User: The target is a DUF5655 domain-containing protein from Rhizobium.

Target sequence: MTIENKMTGDFRSKPKTMEMAEKIITFTKGLGPSRQEIKGQMTFAGKRKFLWMWTYGGTGDGTLYLTVCLDREVKDPHFHYVKQTSPTRWNHHVVVKSLDQIESPWFKDLVKAGYDFANK

Starting binder: EEHTEEDVDVFVRFSDKGNLIVTASVEGVTNPDDLYVELPKPTENYEIEAYYEDGEIKVVIVKQ

Backbone model:
Amino acid sequence: MTIENKMTGDFRSKPKTMEMAEKIITFTKGLGPSRQEIKGQMTFAGKRKFLWMWTYGGTGDGTLYLTVCLDREVKDPHFHYVKQTSPTRWNHHVVVKSLDQIESPWFKDLVKAGYDFANK
Amino acid sequence: EEHTEEDVDVFVRFSDKGNLIVTASVEGVTNPDDLYVELPKPTENYEIEAYYEDGEIKVVIVKQ
């Protein structure tokens, strides 16, 4: 029996963060087919992985970390950092601190762009 | 045959202790399992390069 996944332990006792993740999961599943995995973080993939979500054990309730993979570098003040991972792929990191951010057109467009790239 | 960097899905994050975590995988490849690497907290800018060669996923951290 493997030890409880670190991600599930990191979300324990964080109902706001869980609600935020659940809303993002629901939205992402609504975009179309994708494969969900839970390991050290939660991921979604089409032909390639495009969304990663996580928190840390020491992070307070109401903060969720998220990365979206795109085929271009997007410059936007919402990103905590952007890291190129191949000649054509960039991880875009967002720190989500409210449900309003998740409901925003900006955030939804970001996740959809990642989904579209992953299924291209 | 070899896969290019385009075939490797790379995800970069940090642990709660600040260690760099890199995961890498290739969709549609049944072996090997995802690569998971945890490294000491970086103090400089860096680049990640990932390859799938000879049946292995390889990740290189390049300091800038």

All structures and binding effects here are computed, not measured.

Any binding benefit from D7V/V8A?

Expert: None; it's a predicted liability. The binder loses a charge at loop residue Asp7 and some bulk at Val8 in its first strand. Neither design is placed reliably on the target, so contacts can't explain the decline. The starting binder remains the template.

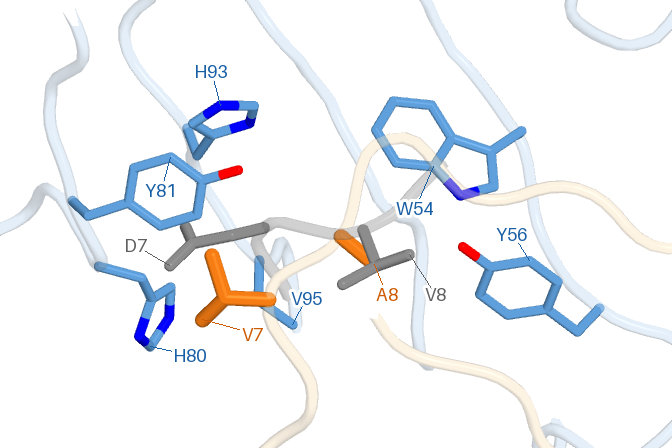
D7V/V8A with the old binder laid onto the new pose, showing old side chains in gray, new ones in orange, and target residues including Trp54, Tyr56 and Tyr81 in blue. The close-ups each come from a single predicted structure, whose polar contacts are dashed; the discussion ignores those that don't recur across predictions.

User: Tell me what T30E does to affinity.

Expert: It raises predicted affinity. The binder now takes a defined position on the target, although its new loop residue, Glu30, makes no lasting contact that would explain why. T30E enters the template.

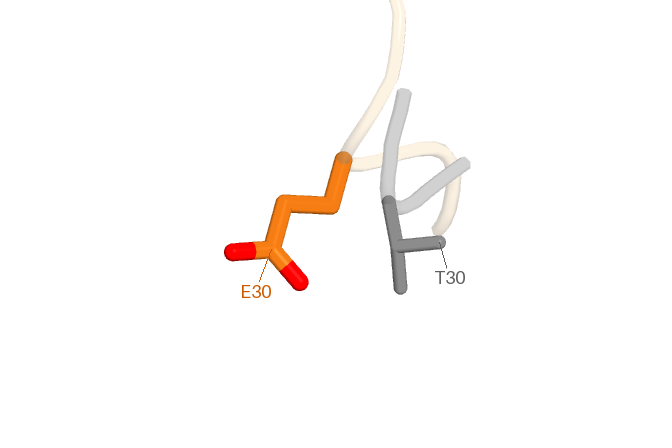
T30E with the old binder laid onto the new pose and no target residue near enough to draw.

User: Say whether R13V/Y46V raises binding.

Expert: It doesn't; predicted binding falls sharply. Binder Arg13, in the first strand, rests against target Trp54. Binder Tyr46, in the fourth, lies against target Lys83 and hydrogen-bonds to it through the backbone. With both valines, the placement becomes uncertain. Valine may be too short to cover these surfaces, but neither substitution can be blamed alone. Both are dropped.

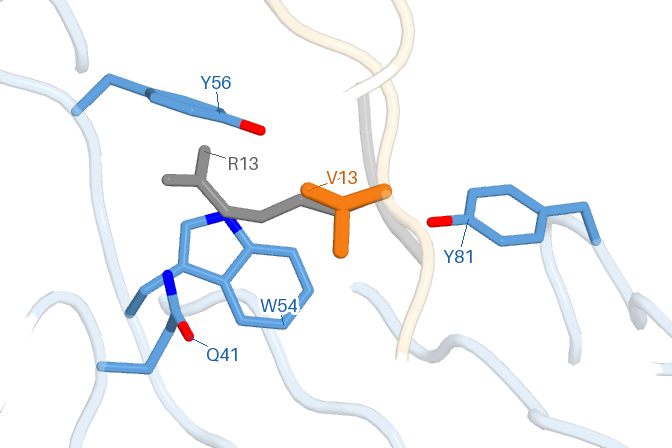
R13V laid onto the earlier pose, with target Gln41, Trp54, Tyr56 and Tyr81.

User: True or false: F14I would cost the binder some binding.

Expert: True, a loss is predicted. Phe14, in the binder's first strand, leans on target Tyr81 while its backbone hydrogen-bonds to target Tyr56. With isoleucine, no dependable arrangement emerges, perhaps because a branched side chain cannot reproduce the fit between aromatic rings. Phe14 stays.

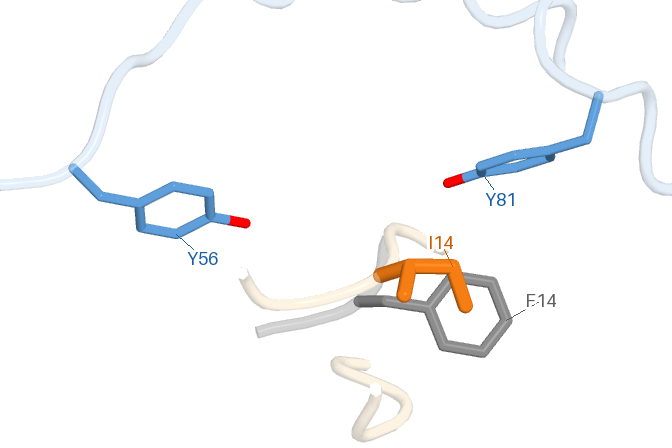
F14I beside target Tyr56 and Tyr81.

User: Real talk, is E27S bad news for binding?

Expert: No, good news: modelled binding rises. Binder loop residue Glu27 forms a salt bridge with target Arg35 and lies against target Arg48 and Lys49. Serine only grazes target Lys47, Arg48 and Arg89, but the binder's backbone gains hydrogen bonds, from Gly28 to the backbone of target Lys47 and from Pro32 to target Lys39. The smaller residue may let the loop settle closer. E27S joins the template.

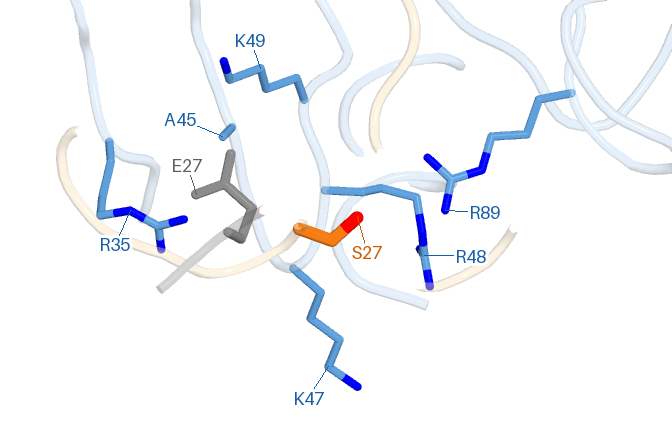
E27S among target Arg35, Lys47, Arg48, Lys49 and Arg89.

User: Any binding benefit from V10L/F11N?

Expert: No predicted benefit, and no harm. In the binder's first strand, Leu10 keeps valine's contact with target Thr85 and its backbone hydrogen bond to target Asn91. Binder Phe11 sits against target Gln41, Trp52, Trp54 and Thr67; asparagine still meets the last three and hydrogen-bonds to Gln41 and Thr67. Binder Arg13 also gains contact with Gln41 and a hydrogen bond to target Tyr56. Polar bonds may offset the missing ring. The template is unchanged.

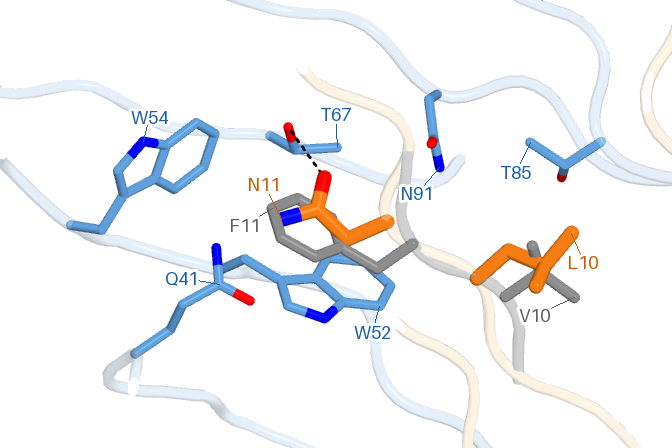
V10L/F11N with target Gln41, Trp52, Trp54, Thr67, Thr85 and Asn91.

User: What does N31D do to affinity?

Expert: It leaves computed affinity about the same. Binder loop residue Asn31 hydrogen-bonds through its backbone to target Glu37. Aspartate instead forms a salt bridge with target Lys39 while bringing negative charge close to Glu37, so attraction and repulsion may cancel. Asn31 stays.

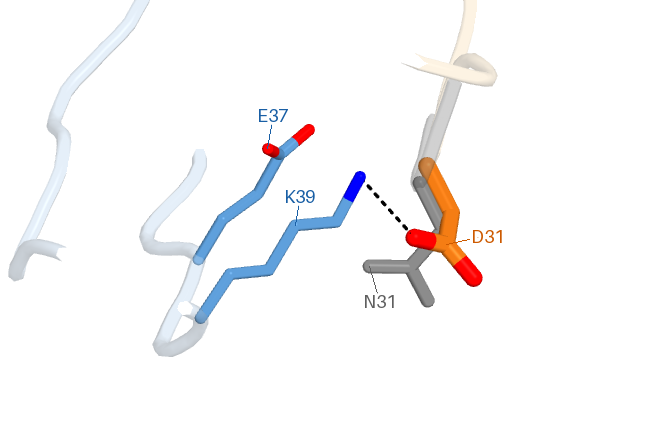
N31D beside target Glu37 and Lys39.

User: Say whether P32S raises binding.

Expert: It doesn't; predicted binding is flat. Either residue in this binder loop hydrogen-bonds to target Lys39 through the backbone, which probably explains why the side chain matters little. The template keeps Pro32.

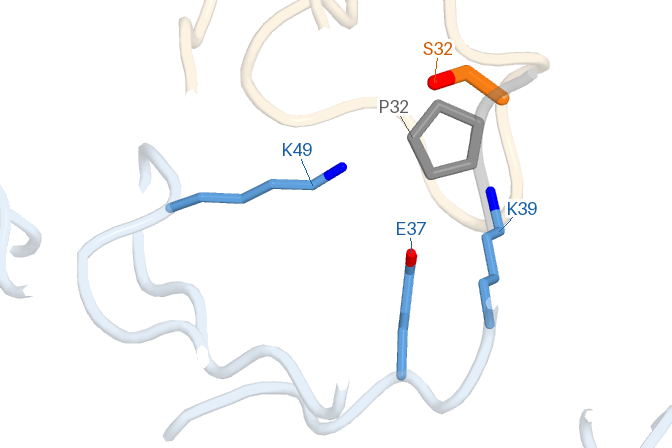
P32S with target Glu37, Lys39 and Lys49.

User: True or false: E30R would cost some binding.

Expert: True, and the predicted loss is large. Binder Glu30 now brushes target Arg35 and Glu37, and with arginine the binder has no reliable placement. Positive charge may be unwelcome near Arg35 and the target's nearby lysines. That would fit glutamate also outperforming neutral threonine, though such faint contacts cannot establish the cause. Glu30 stays.

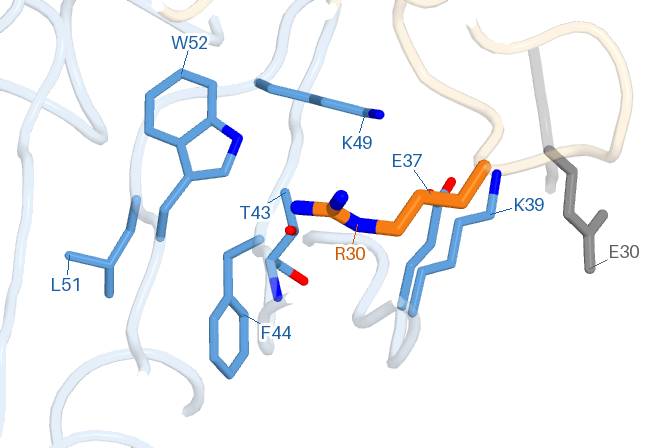
E30R laid onto the earlier pose, with target residues including Glu37, Lys39 and Lys49.

User: Real talk, is F11L/D16E bad news?

Expert: No, binding is expected to rise. Binder Leu11 covers the same target residues as phenylalanine: Gln41, Trp52, Trp54 and Thr67. In the following loop, binder Glu16 keeps aspartate's contact with target Tyr56 and also reaches target Gly58, hydrogen-bonding to its backbone. The extra reach may help, but this design doesn't separate the substitutions. Both enter the template.

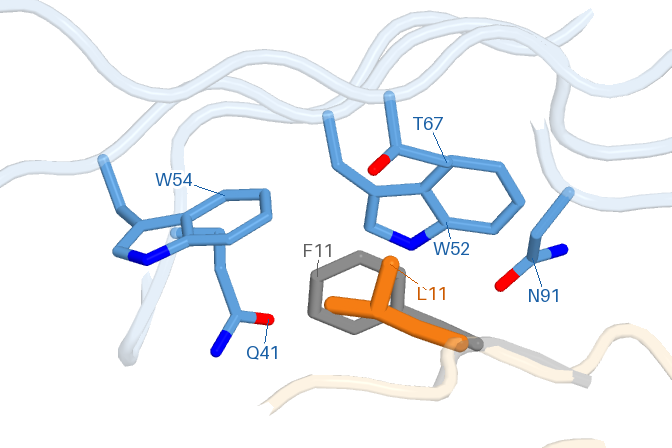
F11L with target Gln41, Trp52, Trp54, Thr67 and Asn91.

User: Any benefit from L11N/E16D?

Expert: Neither benefit nor harm is predicted. Binder Asp16 keeps target Tyr56 but loses Gly58. Binder Asn11 loses target Trp54, still lies against Trp52 and Thr67, and hydrogen-bonds to Gln41 and Thr67. Binder Thr23 also bonds to Gln41. These polar gains plausibly balance the losses, and the template stands.

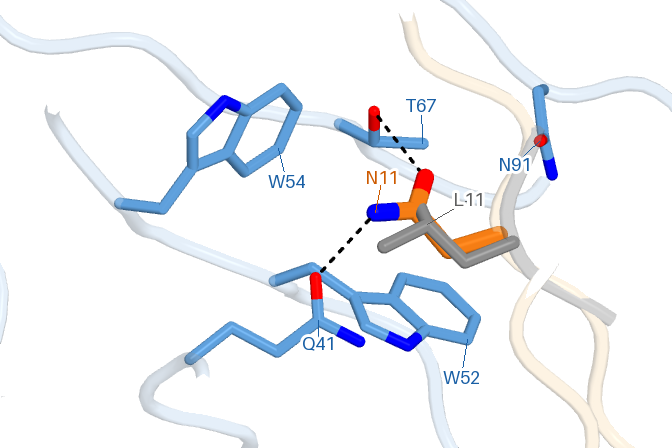
L11N with target Gln41, Trp52, Trp54, Thr67 and Asn91.

User: Tell me what E5T does to affinity.

Expert: It leaves predicted affinity essentially unchanged. Binder loop residue Glu5 rests on target Pro87, whereas the shorter threonine only skims target Ser86 and Pro87. That contact seems to contribute little. Glu5 stays.

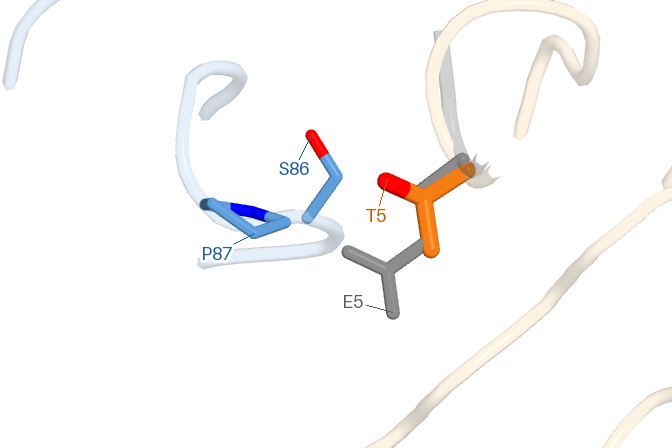
E5T beside target Ser86 and Pro87.

User: Say whether L11N alone raises binding.

Expert: It doesn't; modelled binding holds level. Binder Asn11 again trades contact with target Trp54 for hydrogen bonds to target Gln41 and Thr67, while binder Arg13 and Thr23 also bond to Gln41. This patch mixes aromatic and polar groups, so it apparently accepts either hydrophobic contact or hydrogen bonding. The template keeps Leu11.

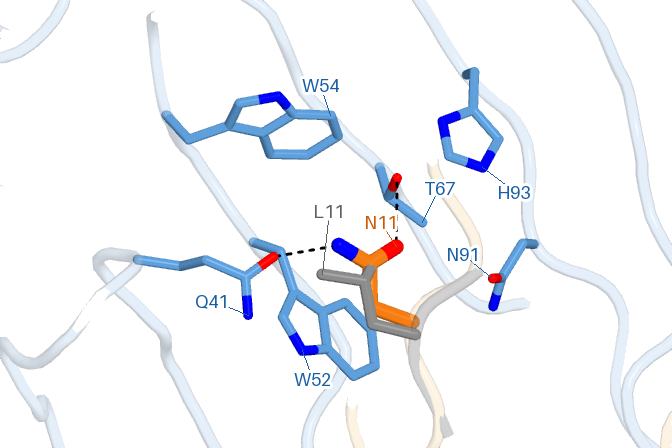
L11N with target Gln41, Trp52, Trp54, Thr67, Asn91 and His93.

User: True or false: E6I/A50V would cost some binding.

Expert: False; predicted binding is retained. Binder loop residue Glu6 hydrogen-bonds to target Thr88 and holds target Arg89 by a salt bridge and a backbone hydrogen bond. Isoleucine gives these up, and binder Glu5 leaves target Pro87. However, binder Asp7 picks up a salt bridge to Arg89, which may compensate. Val50, in the binder's fourth strand, just reaches target Thr85, where alanine has no lasting contact. Neither substitution is kept.

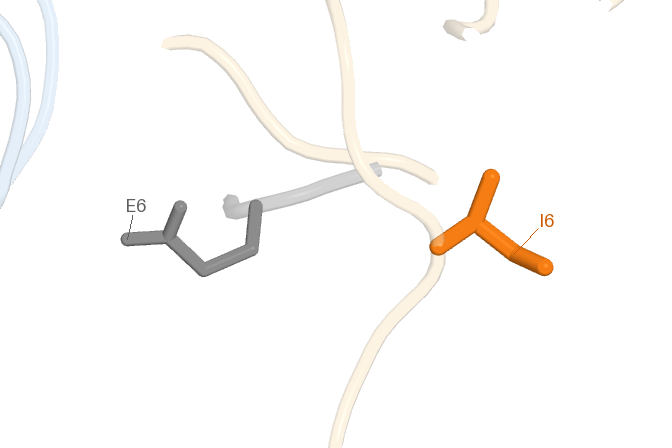
E6I with the old binder laid onto the new pose and no target residue close enough to show.

User: Real talk, is L11I bad news?

Expert: No, the prediction is neutral. Binder Ile11 keeps leucine's contacts with target Trp52, Trp54 and Thr67 but loses Gln41, and binder Glu5 slips off target Pro87. Covering the rest of the patch seems sufficient. Leu11 stays.

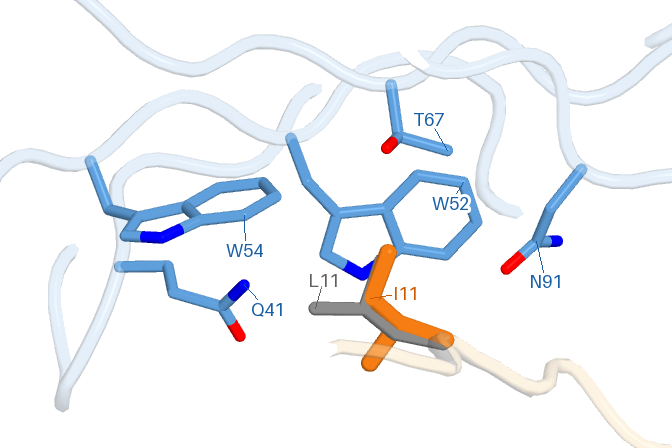
L11I with target Gln41, Trp52, Trp54, Thr67 and Asn91.

User: Any binding benefit from D7E/G28E?

Expert: No computed benefit, no harm. Both sit in binder loops. Neither acidic residue at position 7 holds the target steadily in this comparison. Replacing binder Gly28 removes its hydrogen bond to the backbone of target Lys47 and adds no lasting contact, so that bond appears dispensable. The template stands.

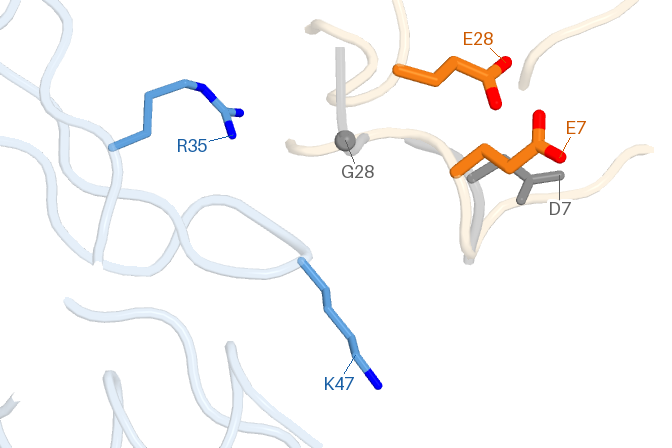
D7E/G28E with target Arg35 and Lys47.

User: Tell me what T23I/E47S does to affinity.

Expert: It raises predicted affinity. Neither Thr23, in the binder's second strand, nor Glu47, in its fourth, consistently meets the target. Afterward, Ile23 lightly touches target Gln41, and Ser47 grazes target Lys83. These faint contacts don't explain the gain or show which substitution supplies it. Both enter the template.

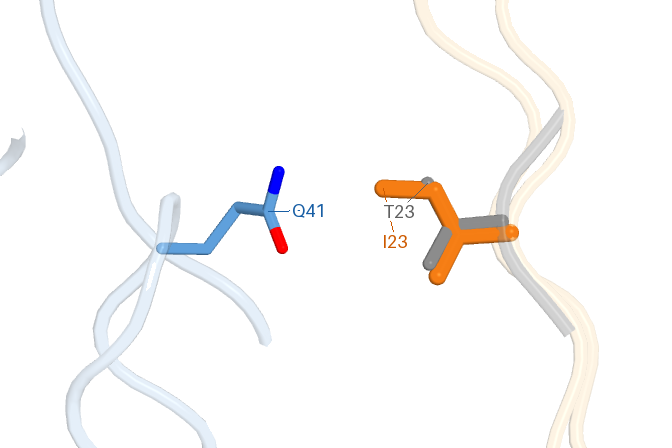
T23I beside target Gln41.

User: Which design comes out best overall?

Expert: The one carrying F11L/D16E/T23I/E27S/T30E/E47S, which is predicted to bind far better than the starting binder, with a confidently modelled interface.

Its sequence: EEHTEEDVDVLVRFSEKGNLIVIASVSGVENPDDLYVELPKPTENYSIEAYYEDGEIKVVIVKQ

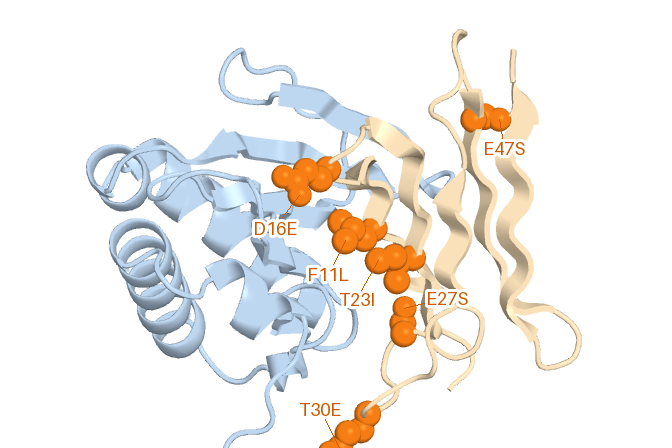
The whole final complex, with the target pale blue, the binder pale orange, and side chains that differ from the start as orange spheres.

User: What does this target want from a binder?

Expert: The predictions favor an interface carried by the binder's first strand, where the backbone of Val8, Val10, Val12 and Phe14 hydrogen-bonds along target Arg89, Asn91, Tyr81 and Tyr56. They favor an aromatic ring at binder position 14 against target Tyr81, with Arg13 and Tyr46 retained against target Trp54 and Lys83. Binder position 11 is more forgiving: leucine, isoleucine and asparagine all suit the patch around target Trp52 and Thr67.

In the binder's loops, the preferences are a small serine at 27 and glutamate at 30. Binder Asp7, Asp9 and Asp34 pair with the target's basic Arg89, Lys39 and Lys49. The gains from Leu11 with Glu16, and from Ile23 with Ser47, are supported only as pairs.

The predictions argue against arginine at binder position 30, isoleucine at 14, valines at 13 and 46 together, and, in the starting binder, D7V/V8A.